Minibinder variants against a Gelidibacter putative pterin-4-alpha-carbinolamine dehydratase

The binder covers a surface formed by the target's first helix, the loop that follows it, nearby strand residues and the C-terminal helix. The target is a putative pterin-4-alpha-carbinolamine dehydratase from Gelidibacter, and the binder is an 84-residue miniprotein.

Target sequence: MSPLSEETIEKKLLHFPDWEYYDNALHAEFEFDNFKDCFSAMSRIAFECEAQNHHPEWKNVYNMLTISLSTHSAKGVTEKDFKLAEAIEAIVEVQE

Starting binder: MSELERNLAKMSKRGRRRVERSLARMLRLLFRGAEEATVPVTSSDVEDVFTITARRVAPNIVDVTVRFDGLGGVIVRFRVTRRQ

A model of the two together, with the target as the first chain:
């Protein structure tokens, strides 16, 4: 699997305004109202990661979640990263 | 405060950042040679739904339309000129 070109990534990012491309990965930062909401979102994201068999590098500090996505086997960003990013955005948009 | 800023102030912090990033990216693509782009952005926060349409009308000039779909469809138009 080959990584997407920077041009392709930039065009796709038009539709992913929570994400930036740098250091050969997609990066996003999400701020929640509180820790409970952040943790709940992380739990839902974890189930999606297992369903897609694709996992992020991420960090949580209180109400902040920082996520980095890349495809190691491709040495870059692939459609798998965007598929997971799409699911993450859907989860962050919906609170229960 | 400009009309753009006034409407951005009605959005969440995340919504404002999404508008700003979408606009910056559209401008970058258009000044690199694309002729036109339109991006609708959805959100569960109704106030954060928007659409941006931008069109390059000259090599250094882009016309931008932002529709704040979640604020009753308010439309803000402006022109961006890149200096040489």

All structures and effects on binding here are computed rather than measured, and reflect how a prediction model judges the interface. Each candidate is made from, and compared with, the reference, which is the best design so far and initially the starting binder. Swaps always refer to the binder, and target residues are marked as such.

1. V76D replaces a valine in the fourth strand that has no stable contact with the target. Predicted binding is essentially unchanged. The aspartate makes no lasting contact either, so the position probably lies outside the interface.

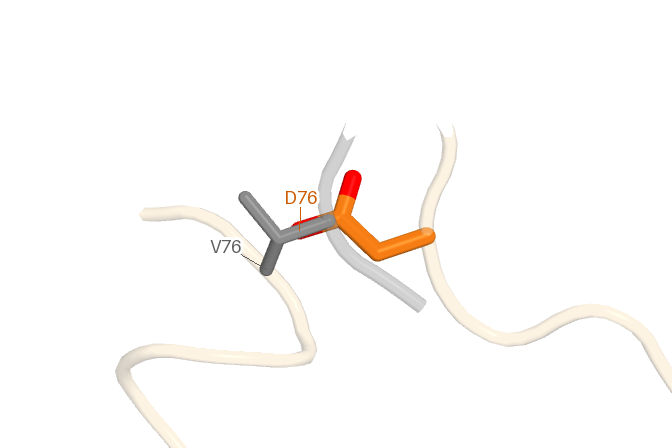
V76D, with the old side chain gray and the new one orange; target residues, otherwise blue, are too distant to appear. Dashes in these pictures mark polar contacts in a single prediction; the text goes by what most predictions agree on, which may be fewer bonds.

2. R21K alters a second-helix arginine that hydrogen-bonds to the backbone of target Pro17 and Asp18, and both packs against and forms a salt bridge with target Glu20. The swap leaves predicted binding about the same. Lysine keeps only the salt bridge, which suggests that a positive charge is enough here.

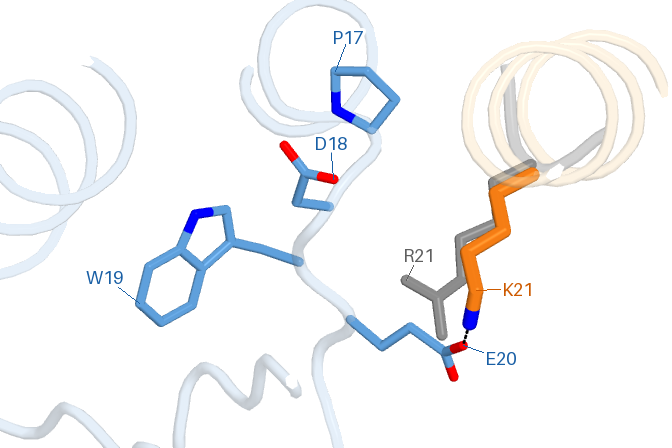
R21K beside target Pro17, Asp18, Trp19 and Glu20.

3. R18A changes a second-helix arginine that lies against target Pro17 and Asp18 and forms salt bridges with target Asp18 and Glu89. Predicted binding is reduced. The binder can no longer be placed with confidence, plausibly because alanine has neither the reach nor the charge to hold this acidic patch.

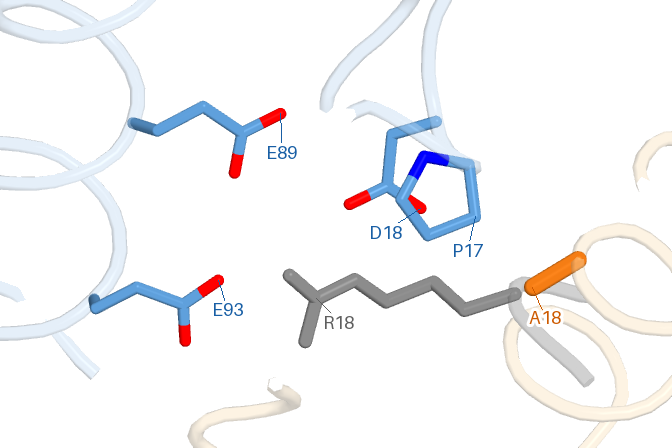
R18A with target Pro17, Asp18, Glu89 and Glu93.

4. V39D puts an acid in place of a first-strand valine that rests on target Leu14. There is no appreciable change in predicted binding. Asp39 finds no steady partner, but binder Val41 now meets target Leu14 and may compensate.

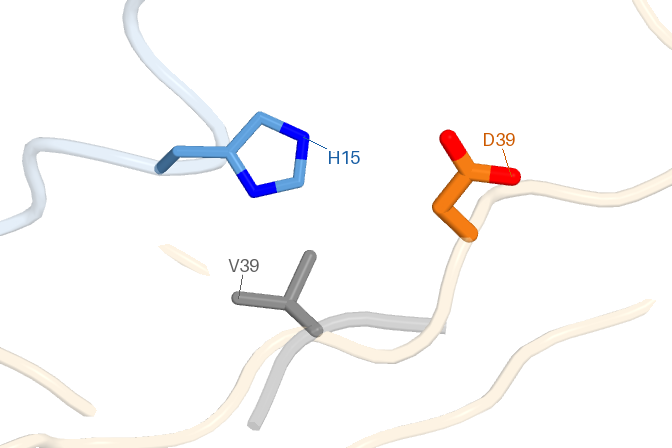
V39D near target His15, with the old binder superimposed on the new pose.

5. R14P+R18A combines the alanine swap at Arg18 with a proline at Arg14, a second-helix residue that pairs with target Asp18 and Glu93. This candidate has reduced predicted binding, and its placement is uncertain. Proline may disturb the helix, but R18A is unfavorable alone, so the proline's share is unknown.

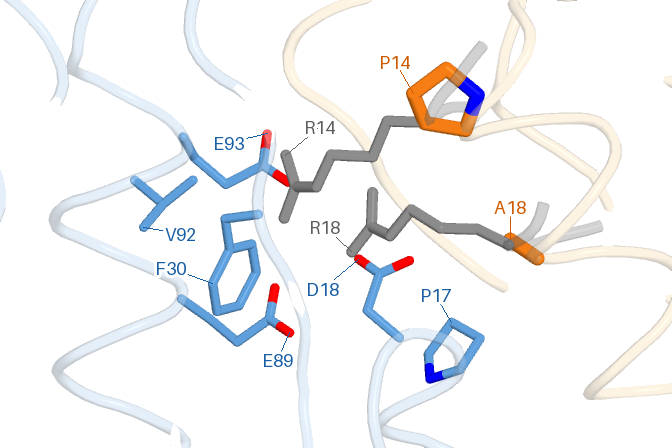
R14P+R18A among target Pro17, Asp18, Phe30, Glu89, Val92 and Glu93.

6. R14T+V39F replaces Arg14, the partner of target Asp18 and Glu93, and Val39, which touches target Leu14. Predicted binding is reduced, and no reliable bound arrangement emerges. Lost charge pairing or crowding by the ring could be responsible, but the swaps are not tested separately.

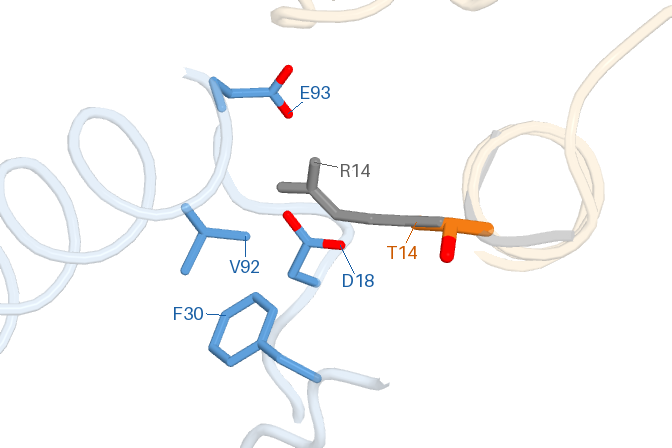
R14T overlaid on the earlier design's pose, with target Asp18, Phe30, Val92 and Glu93.

7. R18M substitutes methionine for the arginine that contacts target Pro17, Asp18 and Glu89. The result is reduced predicted binding, with no dependable pose to inspect. A long, flexible side chain is apparently insufficient without arginine's charged tip.

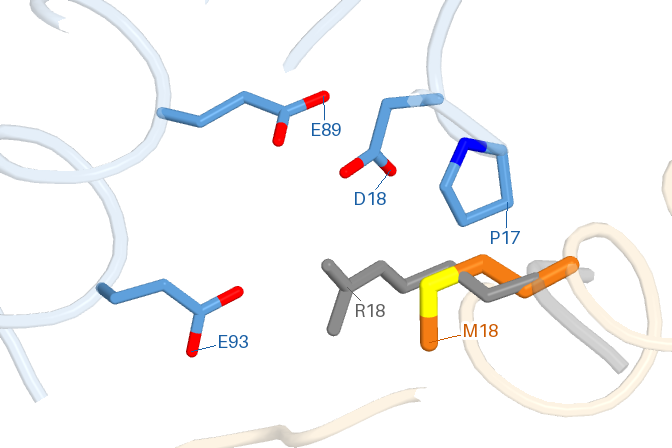
R18M with target Pro17, Asp18, Glu89 and Glu93.

8. A37L enlarges a first-strand alanine that has no consistent target contact. Predicted binding is greatly improved, and this candidate becomes the reference. Leu37 reaches target Leu14, probably burying more of that hydrophobic side chain. Binder Arg25 also shifts, trading some backbone hydrogen bonds for a salt bridge with target Glu10 and contact with target Leu14.

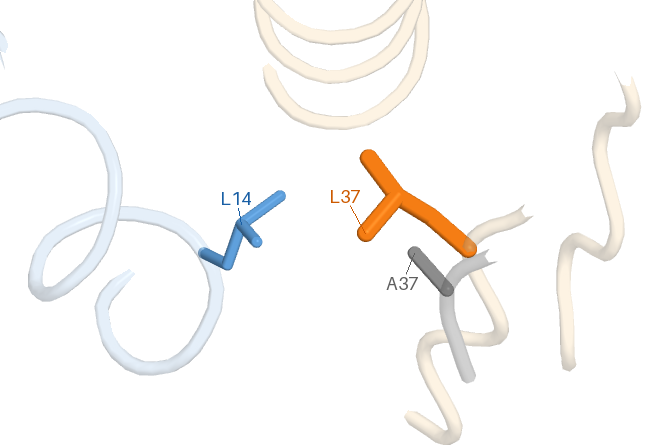
A37L next to target Leu14.

9. M26W exchanges a second-helix methionine lying against target Leu14 for tryptophan. Predicted binding is sharply reduced. Trp26 still touches the same leucine, so the contacts do not explain the drop; the ring may simply be too bulky for this position.

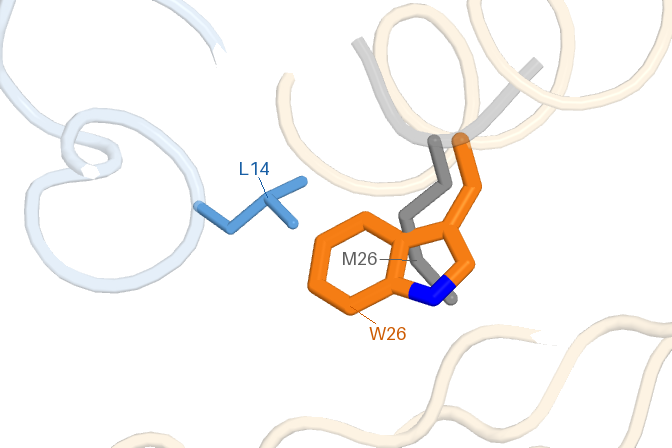
M26W next to target Leu14.

10. V39R places arginine where valine meets target Leu14. A large reduction in predicted binding follows. Arg39 only grazes target Leu14 and Pro17, binder Val41 leaves target Pro17, and binder Ser44 loses its backbone hydrogen bonds with target Glu93. Since aspartate is tolerated here in the starting design, arginine's bulk or positive charge is a likelier cause than the loss of valine alone.

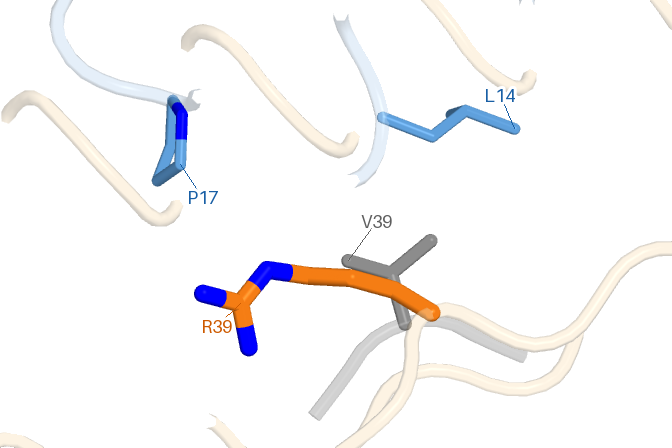
V39R with target Leu14 and Pro17.

11. S43Y changes a loop serine that just brushes target Glu93. Predicted binding is strongly reduced. Tyr43 packs against that glutamate, while neighboring binder Ser44 loses its hydrogen bond to the glutamate's backbone. The ring may push the loop out of its preferred position.

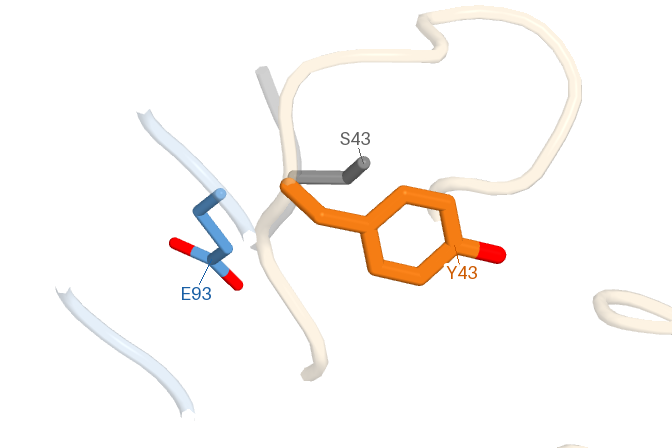
S43Y beside target Glu93.

12. L37F puts an aromatic ring in place of the leucine contacting target Leu14. Predicted binding holds level, and Leu37 stays in the reference. Phenylalanine makes the same contact, suggesting that either sizeable hydrophobic side chain serves.

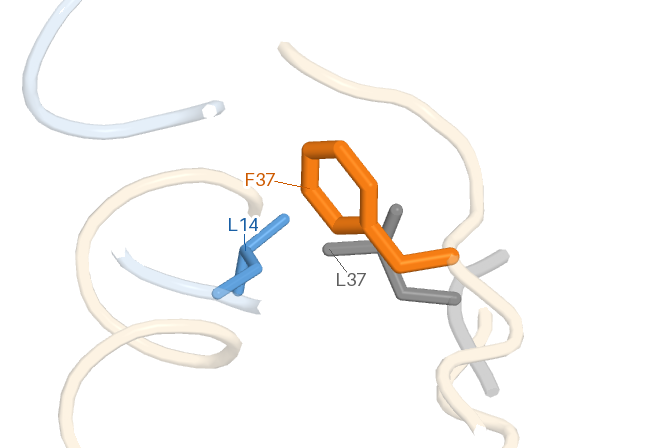
L37F next to target Leu14.

13. R25L replaces a second-helix arginine that lies across target Glu10, Leu13 and Leu14 and forms a salt bridge with the glutamate. Predicted binding is improved, and the swap joins A37L in the reference. Leu25 covers the same residues, while binder Arg32 takes over the pairing with target Glu10. Leucine likely suits the nonpolar target leucines better than a charged side chain does.

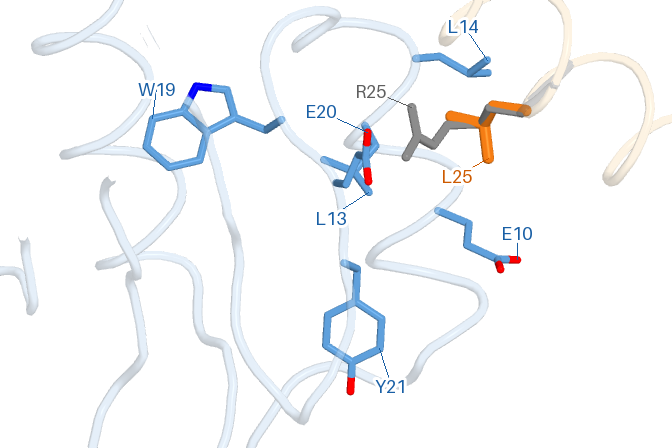
R25L with target Glu10, Leu13, Leu14, Trp19, Glu20 and Tyr21.

14. S44R alters a loop serine that sits against target Glu93 and hydrogen-bonds to it through both backbone and side-chain atoms. Predicted binding is about the same, so serine is retained. Arg44 keeps the backbone bonds, loses a side-chain bond and gains a salt bridge with target Glu96, changes that may offset one another.

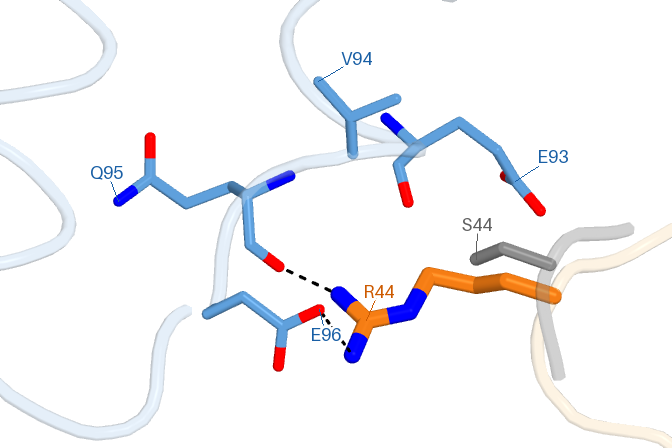
S44R alongside target Glu93, Val94, Gln95 and Glu96.

15. S22L+D45R changes a second-helix serine in marginal contact with target Pro17 and a loop aspartate that skims target Glu93. Together they give improved predicted binding, and both enter the reference. Leu22 settles against target Leu14, which binder Leu37 no longer touches, and Arg45 pairs with target Glu96. Better hydrophobic cover and a charge reversal near the acidic C-terminus could each help, but neither is isolated.

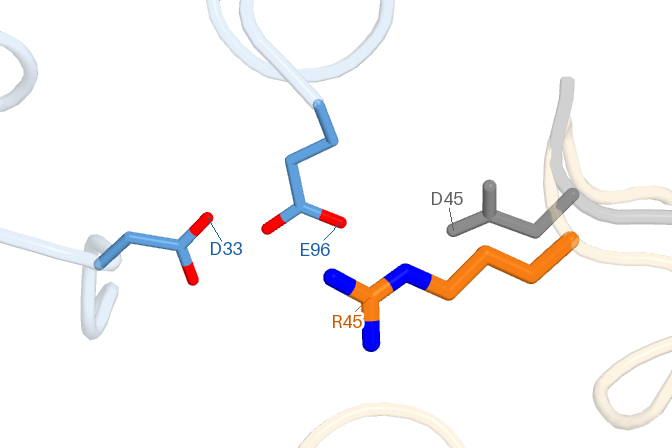
D45R with target Asp33 and Glu96.

16. S44H puts histidine in place of the serine hydrogen-bonded to target Glu93. Predicted binding is effectively unchanged, and the reference stands. His44 preserves those bonds and also touches target Glu96. The position's tolerance probably reflects a hydrogen bond made by its own backbone, which survives each swap.

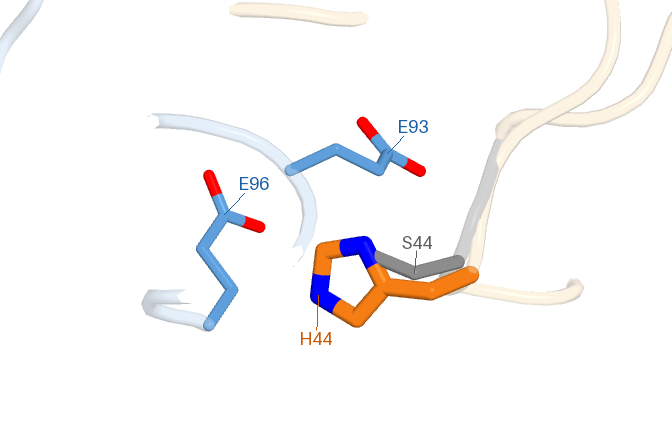
S44H with target Glu93 and Glu96.

17. R17H+L29K alters two second-helix residues: Arg17, which has no persistent target contact, and Leu29, which rests on target Leu14. Predicted binding is reduced. His17 stays unengaged, Lys29 still meets the leucine, and binder Arg21 switches its salt bridge from target Glu20 to target Asp18. A charge beside the hydrophobic patch is a plausible cost, although R17H cannot be excluded.

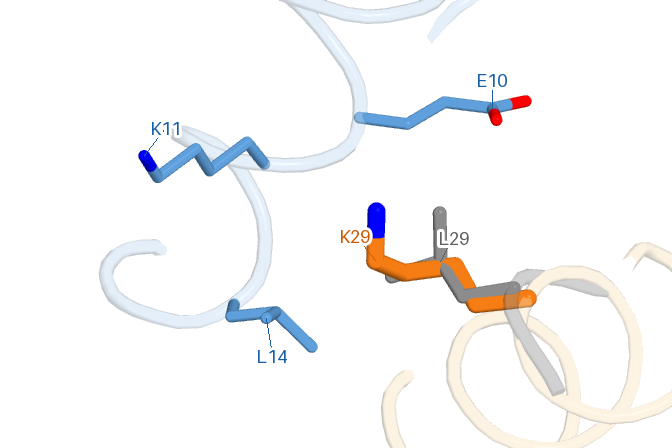
L29K with target Glu10, Lys11 and Leu14.

18. R18I replaces the arginine that, in this reference, lies on target Pro17 and Asp18 and forms a salt bridge with the latter. Predicted binding is greatly reduced. Ile18 touches only the proline, and binder Arg21, Val41 and Ser44 also lose contacts. This suggests that Arg18 helps seat the surrounding interface.

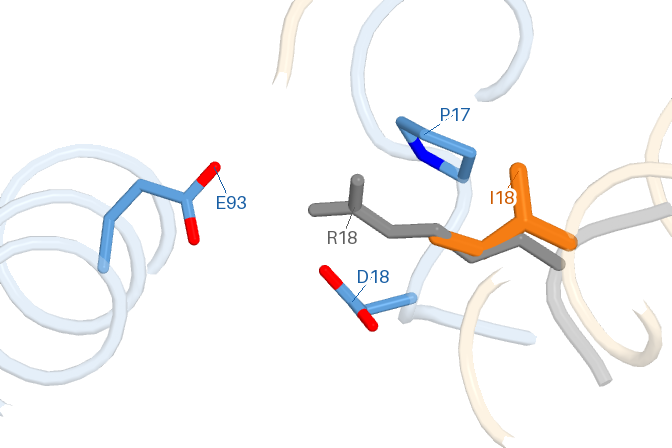
R18I with target Pro17, Asp18 and Glu93.

19. R17Y+R18F introduces aromatic rings at Arg17, which lacks a steady partner, and Arg18, which engages target Pro17 and Asp18. The pair shows heavily reduced predicted binding. Tyr17 scarcely reaches target Pro17, and Phe18 keeps the packing without the salt bridge. Binder Arg45 picks up target Asp18, but binder Lys13 and Arg14 lose salt bridges. The missing charge at position 18 is a likely cause, in line with the other swaps there, though tyrosine may contribute.

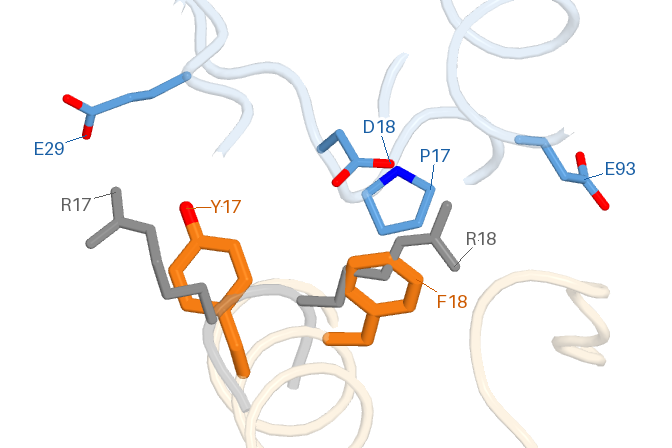
R17Y+R18F with target Pro17, Asp18, Glu29 and Glu93.

The best design overall is candidate 15, which carries S22L+R25L+A37L+D45R. Its predicted binding is greatly improved over the starting binder, and its interface is modelled with confidence.

Final binder: MSELERNLAKMSKRGRRRVERLLALMLRLLFRGAEELTVPVTSSRVEDVFTITARRVAPNIVDVTVRFDGLGGVIVRFRVTRRQ

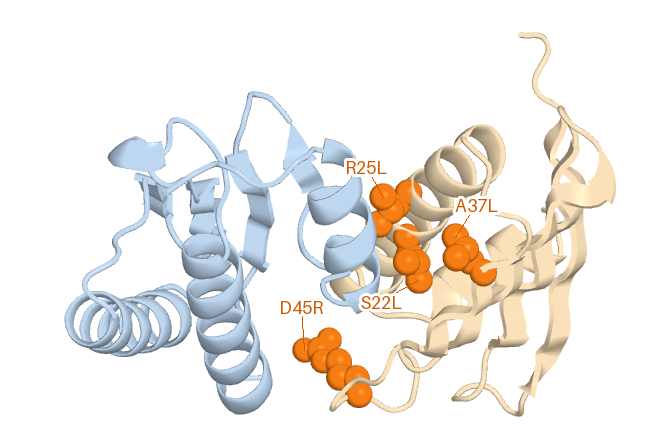
The final complex, with the target pale blue, the binder pale orange and the side chains of S22L+R25L+A37L+D45R as orange spheres.

The predictions favor a binder that covers target Leu14 with hydrophobic side chains and meets the target's acidic residues with positive ones. Binder Leu22, Leu25, Leu29 and Val39 surround that leucine, and Val41 covers target Pro17. At binder position 37, leucine is strongly favored over alanine where tested and phenylalanine does about as well, although the direct contact is absent from the final model.

Among the charged positions, the clearest preference is for binder Arg18 against target Pro17 and Asp18, since every replacement tried reduces predicted binding. Binder Arg14 pairs with target Asp18, Glu93 and Glu96, and binder position 21 accepts arginine or lysine opposite target Glu20. Further modelled salt bridges, not tested individually, join binder Lys13 to target Glu31, binder Arg28 and Arg32 to target Glu10, and binder Arg45 to target Glu96. Binder position 44 holds target Glu93 through its backbone and accepts serine, arginine or histidine.

The predictions argue against an uncharged residue at binder position 18, tryptophan at 26, arginine at 39 and tyrosine at 43. Less certainly, because the swaps come in pairs, they also disfavor removing binder Arg14 or placing lysine at 29.